# Fitting an antibody to a Desulfobotulus response regulatory domain

This site posed a problem of mixed chemistry. On the target, a response regulatory domain-containing protein from Desulfobotulus, hydrophobic strands lay beside loop backbone and charges of both signs. An antibody Fv had to cover the greasy surface while replacing any hydrogen bonds that polar groups lost to water. All structures and binding effects here were inferred by computation rather than observed.

Target sequence: MSPCLYILFADPNPHICQLLQRELRMLPCRALTFCTGYALMERIQQDTRKGTIPDLVVLDPDLADIRREDLLAALHMQLPATPLVLHSLHAGQRHRMDIPLPPLLIFMEKNSSSHIRIRRLIETRIQWQGDH

Starting Fv: VH: QVQLQQSGPELVRPGASVKMSCKASGYTITLYSMHWVKQRPGQALEWIGMIIYFLRLRTLNQKFRGKATLNVDKSSNTAYMQLSSLTSEDSAVYYCARLDYIDSYWGQGTTLTVSS VL: DIQMTQSPASLSASVGETVTITCRASENIGDWLTWYQQKQGKSPQLLVYNVDNLEEGVPSRFSGSGSGTQFSLKINSLQPEDFGGYFCQHYDFDRYTFGGGTKLEVK

In silico complex, binder last:
């Protein structure tokens, strides 16, 4: 059978992380959550050494320990084929000239229903993986 | 340079279907979202829906469910929209667009005329 | 779904005047708002993204402002090339909504 989707979440609010994990618990996916950019990137580096690549990263880009631009650049360098969903209260980075925006990037407004939209996205990915 | 080249004008009868194309150049269509937008003469823009190939996601405005079908052909770098059960209300210019948060690339539009 | 109410629907002004176009969202959308310009017979062109960021090549006489549910586009010292259509847009992942548009005509 198809392998379980491996998904990384990063959000400075642990209640958001917990909500997302609960939303996904009945799906055939593995979800790990991180509260800092350092912890997220450390996990990605460890996984890369083992040949493990996440299928999706869902990220609040406004983590306290790293600039949004530096985080996105690092993610693009280490995970160039992994889709990235920016789950944020604020649409804006100040200027597009400040960062190289990678392909495979999607913006999602964080609100009271966005955890449901994230679950739907993952369900859709699971269904397509099973079909082909 | 990113360009979106749409297929030419269509004149069709009510009840028919039509399929329009949007060929992308200067980038790989499967790496970004593709949107479709309707505009009747003198009217506002109306979002039809989008396809995000790398997420296996198609989303339609509720108004266009059952009316529009969106597809992407990776090998030809081309997006397609099919409109079915055409009526005079479907006469409009239809745009394809790549609407990245900070970038906007639009096709030139395809004029559809539904006439008995 | 988010409703975007744009006003005025039509506006007449002379070259050199300053005009303001407004857009109101049915709920708080933060800064998830974009402005487009559309000349007659042409596809829309991005003007301002994320409320107040001018697209490359857009003259500084254009400015955007607002937050939450109320947004404005201001055009200082109108030039002949500024007459045409203007649209606001809320965007979010799989939901996109355009305002009703403003037609800016020469008086």
């Amino acid at each position: 059978m198809s392998p379980c989707l491996y998904i990384l979440f990063a959000d400075p609010n642990p209640h958001i992380c917990q909500l997302l994990q609960r939303e996904l618990r009945m799906l055939p996916c593995r979800a790990l959550t991180f509260c800092t950019g350092y912890a997220l990137m450390e996990r990605i580096q460890q996984d890369t050494r083992k040949g493990t690549i996440p299928d999706l990263v869902v990220l609040d880009p406004d983590l306290a320990d790293i600039r949004r631009e530096d985080l996105l650049a690092a993610l693009h360098m280490q995970l160039p084929a992994t889709p990235l969903v920016l789950h944020s209260l604020h649409a804006g980075q100040r200027h597009r000239m400040d960062i190289p925006l990678p392909p495979l990037l999607i913006f999602m407004e964080k609100n009271s229903s966005s955890h449901i939209r994230i679950r739907r996205l993952i369900e859709t990915r699971i269904q397509w993986q099973g079909d082909h | 340079q990113v360009q979106l080249q749409q297929s030419g004008p269509e004149l069709v009868r009510p009840g028919a279907s039509v399929k329009m194309s949007c060929k992308a150049s200067g980038y790989t269509i499967t790496l970004y979202s593709m949107h479709w937008v309707k505009q009747r003469p003198g009217q506002a823009l109306e979002w039809i829906g989008m396809i995000i190939y790398f997420l296996r996601l198609r989303t339609l405005n509720q108004k266009f469910r059952g009316k529009a079908t969106l597809n992407v052909d990776k090998s030809s770098n081309t997006a397609y929209m099919q409109l079915s059960s055409l009526t005079s209300e479907d006469s409009a210019v239809y745009y394809c667009a790549r609407l990245d948060y900070i970038d906007s690339y639009w096709g030139q539009g395809t004029t559809l005329t539904v006439s008995s | 779904d988010i409703q975007m109410t744009q006003s005025p629907a039509s506006l007449s002004a002379s070259v050199g005047e300053t005009v303001t176009i407004t857009c109101r969202a049915s709920e708080n959308i933060g800064d998830w708002l974009t402005w487009y310009q559309q000349k007659q017979g042409k596809s829309p062109q991005l003007l301002v993204y994320n409320v107040d960021n001018l697209e490359e090549g857009v003259p500084s006489r254009f400015s955007g402002s607002g937050s939450g549910t109320q947004f404005s586009l201001k055009i200082n010292s109108l030039q002949p090339e500024d007459f045409g259509g203007y649209f606001c847009q809320h965007y979010d992942f799989d939901r996109y909504t355009f305002g009703g548009g403003t037609k800016l005509e020469v008086k």

Numbering is sequential along each chain. Antibody residues are labelled heavy or light, and all others belong to the target.

## Light I29S + E55D

Light I29S + E55D yielded a binder predicted to grip far less firmly than the starting design, with no reliable pose. Light Ile29 had only grazed Glu109, and light Glu55 had no steady partner, so lost contacts did not explain the result.

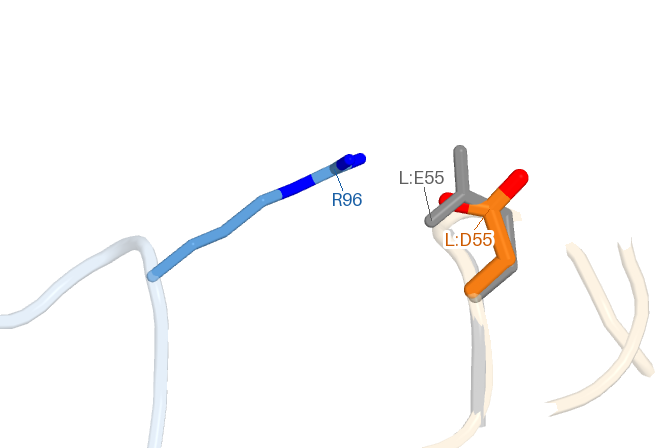
Light E55D near target Arg96, overlaid on the earlier pose, with the old side chain gray, the new one orange and the target blue. The close-ups each come from a single predicted structure, whose polar contacts are dashed; the text goes by what most predictions agree on, which may be fewer bonds.

## Heavy L31N + I52D + D103V + light D31N

This combination was computed to be strongly unfavorable and gave no settled pose. Heavy Leu31 had rested against Pro103 and Leu104, heavy Ile52 had met Ile106, and light Asp31 had hydrogen-bonded to the Ala91 backbone. A carboxylate beside Ile106 was a plausible cost, though never isolated.

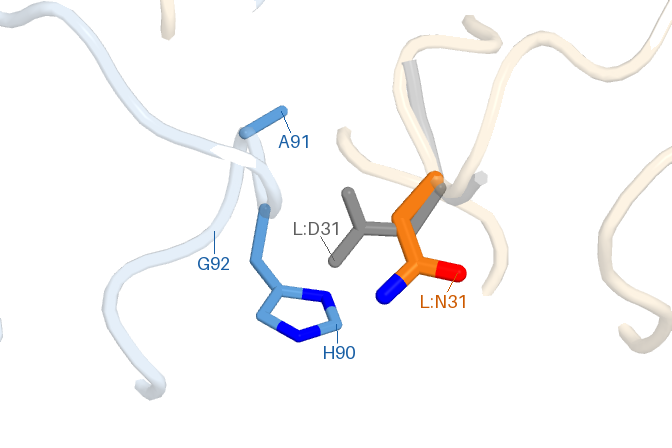
Light D31N, overlaid on the earlier pose beside target His90, Ala91 and Gly92.

## Light I29N + Y49N + R95L

In our computational screen, these mutations were predicted to weaken binding severely, leaving no convincing complex. Light Arg95 had sat near the like-charged Arg117, while light Ile29 and light Tyr49 only brushed the target. Those contacts offered little explanation, although the asparagines may have disturbed the antibody's own packing.

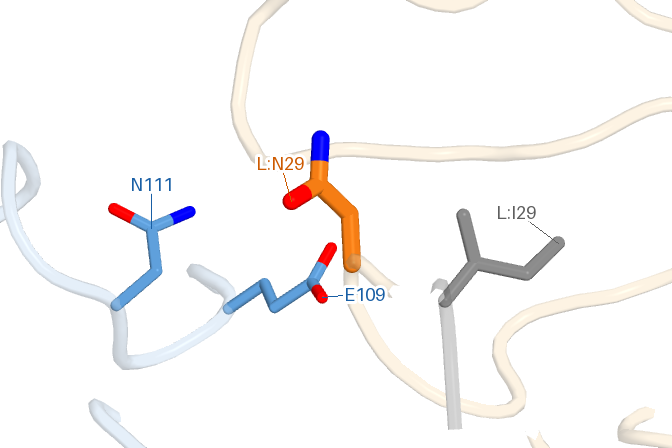
Light I29N, overlaid on the earlier pose near target Glu109 and Asn111.

## Heavy L31N + light Y91N + R95L

This mutant was predicted to grip more firmly and became the current lead. Light Leu95 lay against Arg117, probably replacing charge repulsion with nonpolar contact. Heavy Asn31 kept the packing with Pro103 and Leu104 and the main-chain hydrogen bond to Leu104, while light Asn91 gave up a marginal touch on Ala91. Charge relief was the likeliest explanation, but the three mutations came together.

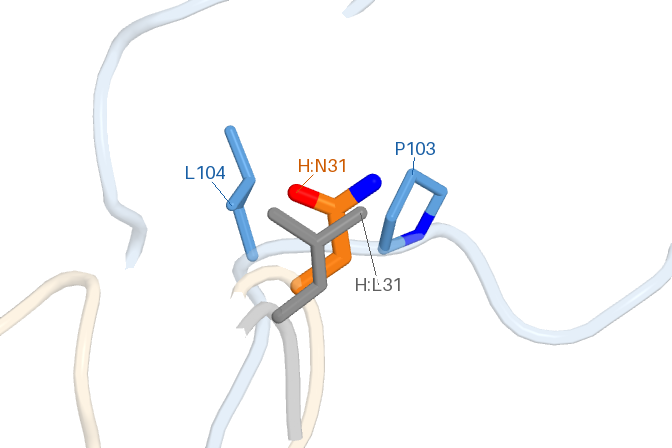
Heavy L31N beside target Pro103 and Leu104.

## Light Y49W + E56Q

Light Y49W + E56Q had essentially no modelled effect and was not kept. Light Trp49 exchanged the tyrosine's contacts with His95 and the Arg96 backbone for packing against Met97, and light Gln56 lost a salt bridge to Arg96. Gains and losses may have cancelled.

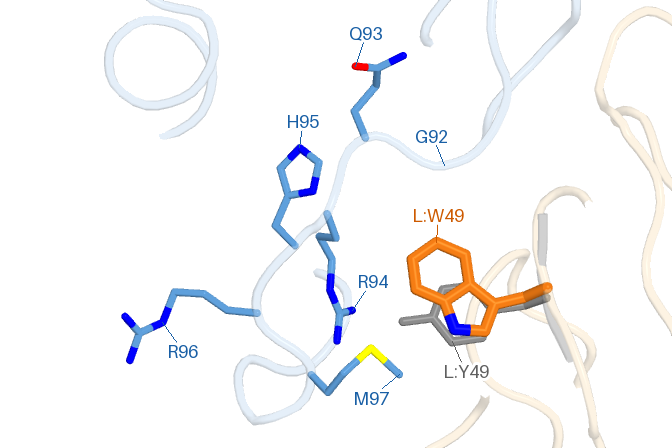
Light Y49W near target His95, Arg96 and Met97.

## Heavy F54Y + light D31Q + N50F + N53A

The screen predicted weaker binding for this set. Heavy Tyr54 still covered Pro83 and Leu104 and hydrogen-bonded to the Leu105 backbone. However, light Gln31 and light Ala53 lost hydrogen bonds to Ala91 and His95, respectively, and light Phe50 scarcely reached Ala91. A looser hold on that loop probably outweighed the new bond.

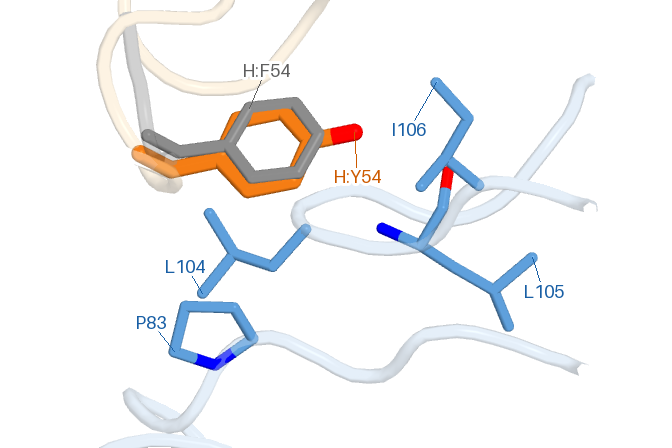
Heavy F54Y among target Pro83, Leu104, Leu105 and Ile106.

## Heavy L55F + D100K + light Y49L

These mutations yielded a binder expected to hold far less firmly than the current lead, with no dependable pose. Heavy Leu55 had contacted Pro83 and Leu121, heavy Asp100 had met Leu101, and light Tyr49 had engaged His95 and Arg96. Added bulk, charge reversal or the lost tyrosine could each have contributed.

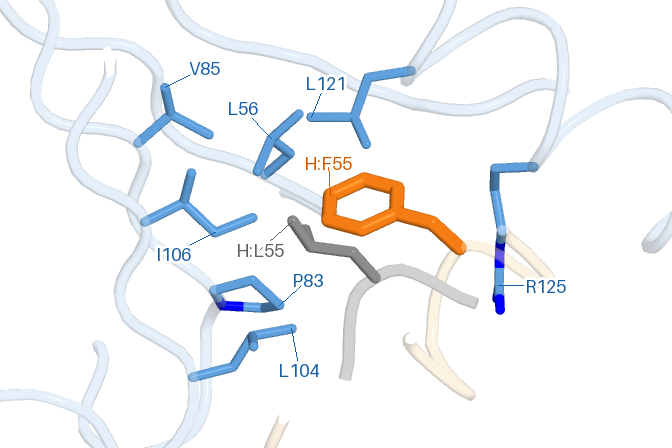
Heavy L55F near target Pro83, Val85 and Leu121.

## Heavy I52L + R56K

Heavy I52L + R56K was computed to be unfavorable. Heavy Leu52 still met Ile106, but heavy Lys56 kept only Trp128, whereas arginine had also lain against Arg125. The flat guanidinium may have suited that helix better. Two light-chain residues also loosened their hold on Arg117.

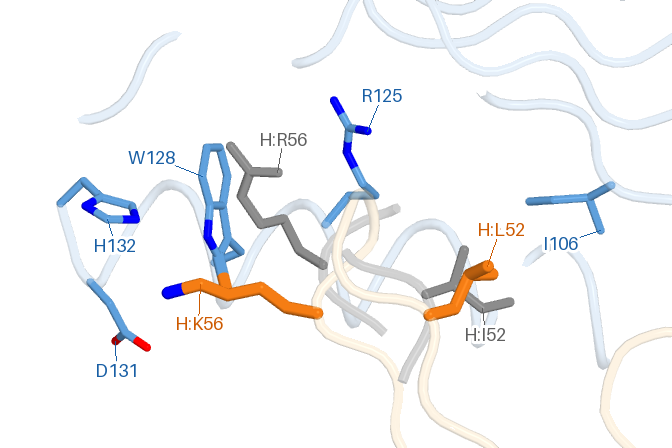
Heavy I52L + R56K with target Ile106, Arg125 and Trp128.

## Heavy D103I + light W32F

In the screen, this pair was predicted to leave binding about unchanged, and the current lead stayed. Heavy Ile103 lost a salt bridge to Arg96. Light Phe32 lost Phe107 but retained His90, Ala91, Met108 and Glu109, suggesting that a smaller ring could do most of tryptophan's work.

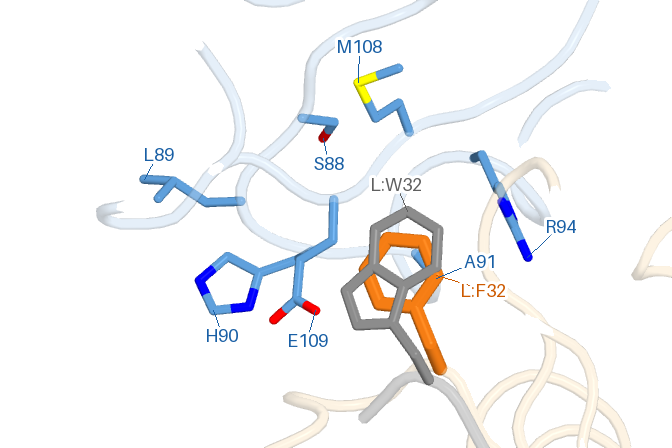
Light W32F beside target His90, Ala91, Met108 and Glu109.

## Heavy Y32W + F54R + light D94E

This mutant had a far weaker predicted grip and no trustworthy pose. Heavy Phe54 had covered Pro83, Leu104 and Leu105, a nonpolar patch unlikely to welcome arginine. Heavy Tyr32 had touched Pro103 and light Asp94 had paired with Arg117, so the blame could not be assigned to one position.

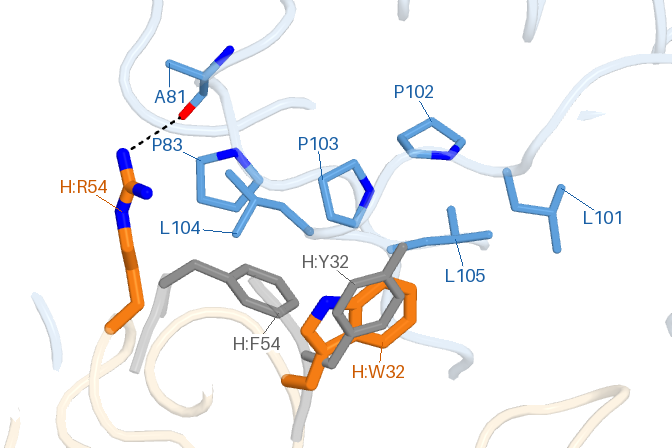
Heavy Y32W + F54R near target Pro83, Pro103 and Leu104.

## Light N50D + F93R

Light N50D + F93R was modelled as highly unfavorable, with no clear binding mode. Light Phe93 had nestled among Ile106, Met108, Arg117 and Leu121, so arginine would have brought charge onto a greasy surface beside another cation. Light Asp50 also added charge where asparagine had met Ala91.

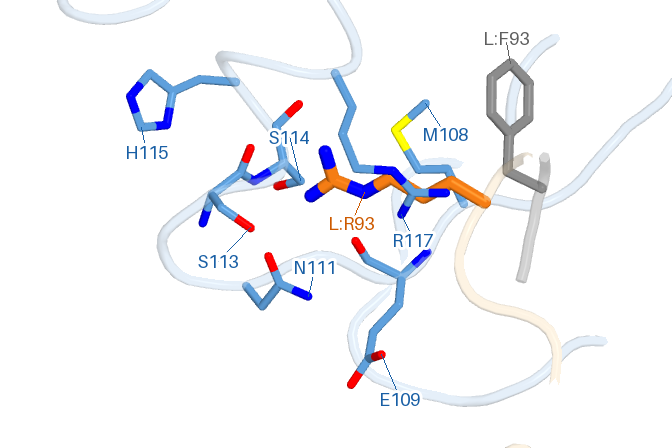
Light F93R, overlaid on the earlier pose near target Met108, Glu109 and Arg117.

## Heavy R58K + I102N

Our screen predicted that heavy R58K + I102N would strengthen binding, and it became the current lead. The old side chains had only skimmed Trp128 and Arg96, and neither replacement made steady contact. Heavy Leu55 gained Val85 and heavy Tyr101 gained Leu101, although the tyrosine lost its hydrogen bond to the Phe107 backbone. The benefit was presumably indirect.

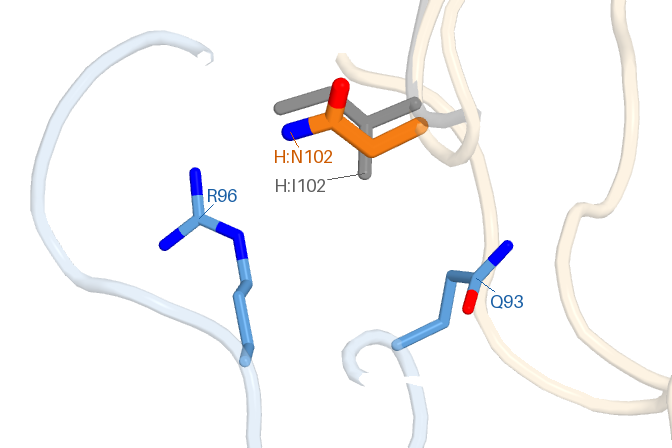
Heavy I102N near target Gln93 and Arg96.

## Heavy Y32W + N102G + D103V + light G30N

This set yielded a binder predicted to grip more firmly than the current lead, which it replaced. Light Asn30 reached Leu89 and His90 and hydrogen-bonded to Glu109, which glycine had hardly touched. Heavy Trp32 kept Pro102 and Pro103 but released Leu101. Heavy Gly102 grazed Ile99 and heavy Val103 had no steady partner, yet they may have let heavy Tyr101 settle into its new hydrogen bonds with the Ala91 and Met97 backbone. No single mutation could be credited.

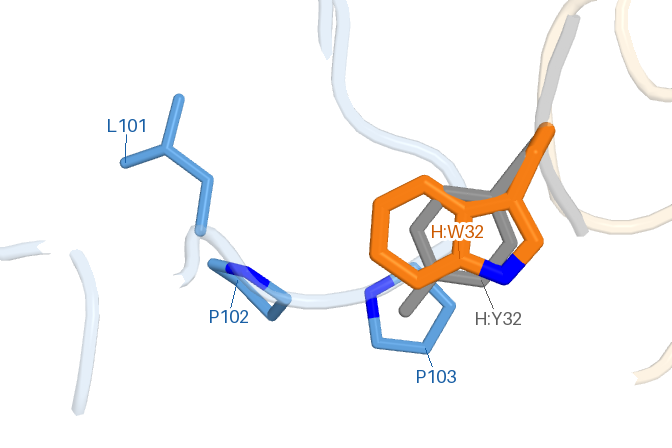
Heavy Y32W beside target Leu101, Pro102 and Pro103.

## Heavy I52M + L55R + R56K

The computed effect of this trio was sharply unfavorable, and no credible pose emerged. The replaced residues had covered Ile106, Pro83, Leu121, Arg125 and Trp128. Heavy Arg55 plausibly put charge where leucine had made nonpolar contact, and heavy R56K had already appeared in a mutant predicted to be weaker.

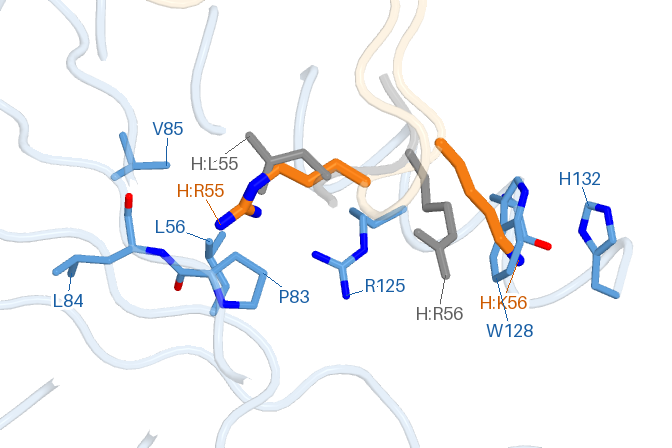
Heavy L55R + R56K, overlaid on the earlier pose near target Pro83, Arg125 and Trp128.

## Heavy N31V + W32M + R56Q + light Y49W

In the screen, these mutations were predicted to weaken binding greatly. Heavy Val31 lost Pro103 and the main-chain bond to Leu104, heavy Met32 left both prolines, heavy Gln56 lost Arg125, and light Trp49 lost the hydrogen bond to Arg96. New packing by heavy Leu57 against Leu121 and Thr124 apparently could not compensate.

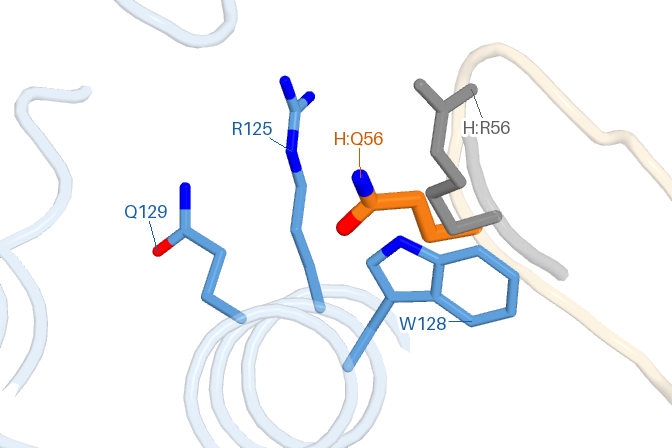
Heavy R56Q with target Arg125, Trp128 and Gln129.

## Heavy L55A + L57S + light L95I

This mutant was expected to grip far less firmly than the current lead, and its pose shifted. Heavy Ala55 no longer reached Pro83 or Leu121, and light Ile95 lost Arg117. Heavy Ser57, like the leucine before it, had no steady partner. Neighboring contacts with Leu105 and Ile106 also disappeared, suggesting that the leucines had helped seat the interface.

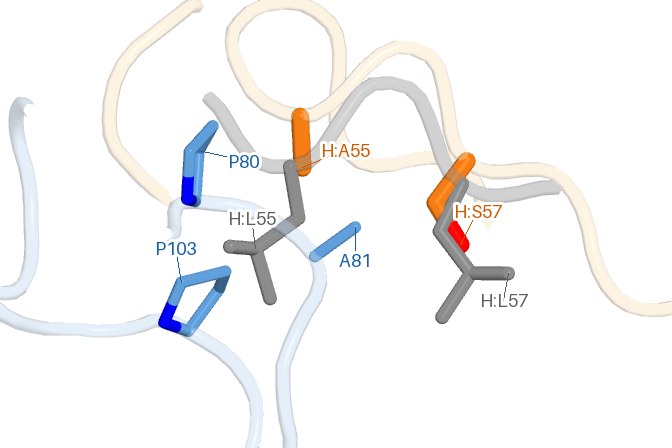
Heavy L55A + L57S near target Pro80, Ala81 and Pro103, with the old binder overlaid on the new pose.

## The final design

The best design carried heavy L31N + Y32W + R58K + I102G + D103V and light G30N + Y91N + R95L. It was predicted to bind far better than the start, with a confidently modelled interface.

Final Fv: VH: QVQLQQSGPELVRPGASVKMSCKASGYTITNWSMHWVKQRPGQALEWIGMIIYFLRLKTLNQKFRGKATLNVDKSSNTAYMQLSSLTSEDSAVYYCARLDYGVSYWGQGTTLTVSS VL: DIQMTQSPASLSASVGETVTITCRASENINDWLTWYQQKQGKSPQLLVYNVDNLEEGVPSRFSGSGSGTQFSLKINSLQPEDFGGYFCQHNDFDLYTFGGGTKLEVK

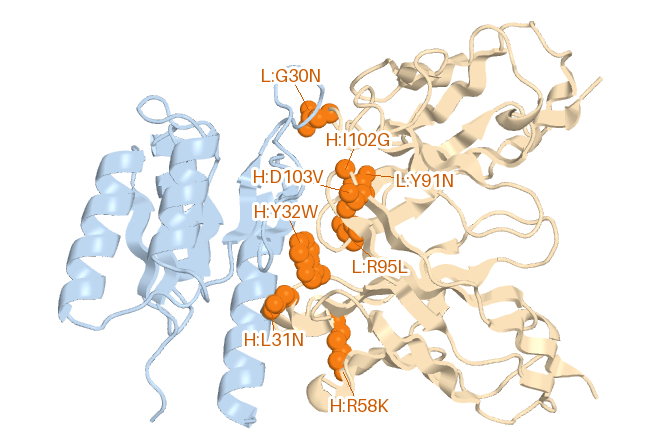
The final complex, with the target pale blue, the binder pale orange and side chains that differ from the start as orange spheres.

## What this target wants

The predictions favored nonpolar side chains over the strands and adjoining surface: heavy Ile52, Phe54 and Leu55 around the target's Pro83, Leu104 and Ile106, and light Phe93 against Met108 and Leu121. They also favored aromatic rings at heavy 32 against the prolines, at heavy 101 by Phe107 and at light 32 by Ala91.

At the polar edges, the preferred models kept the main-chain bond from heavy 31 to Leu104 and used small hydrogen-bonding residues at light 30, 31 and 53 along the Leu89 to Arg96 loop. Arg117 was best met by aspartates at light 92 and 94 and a neutral leucine at light 95, while heavy Arg56 spanned Arg125 and Trp128.

The predictions disfavored combinations that put charge at heavy 52, 54 or 55 or light 93, resized heavy Leu55, or removed the ring at heavy 32. Because every mutant carried several mutations, these single-position preferences remained inferences.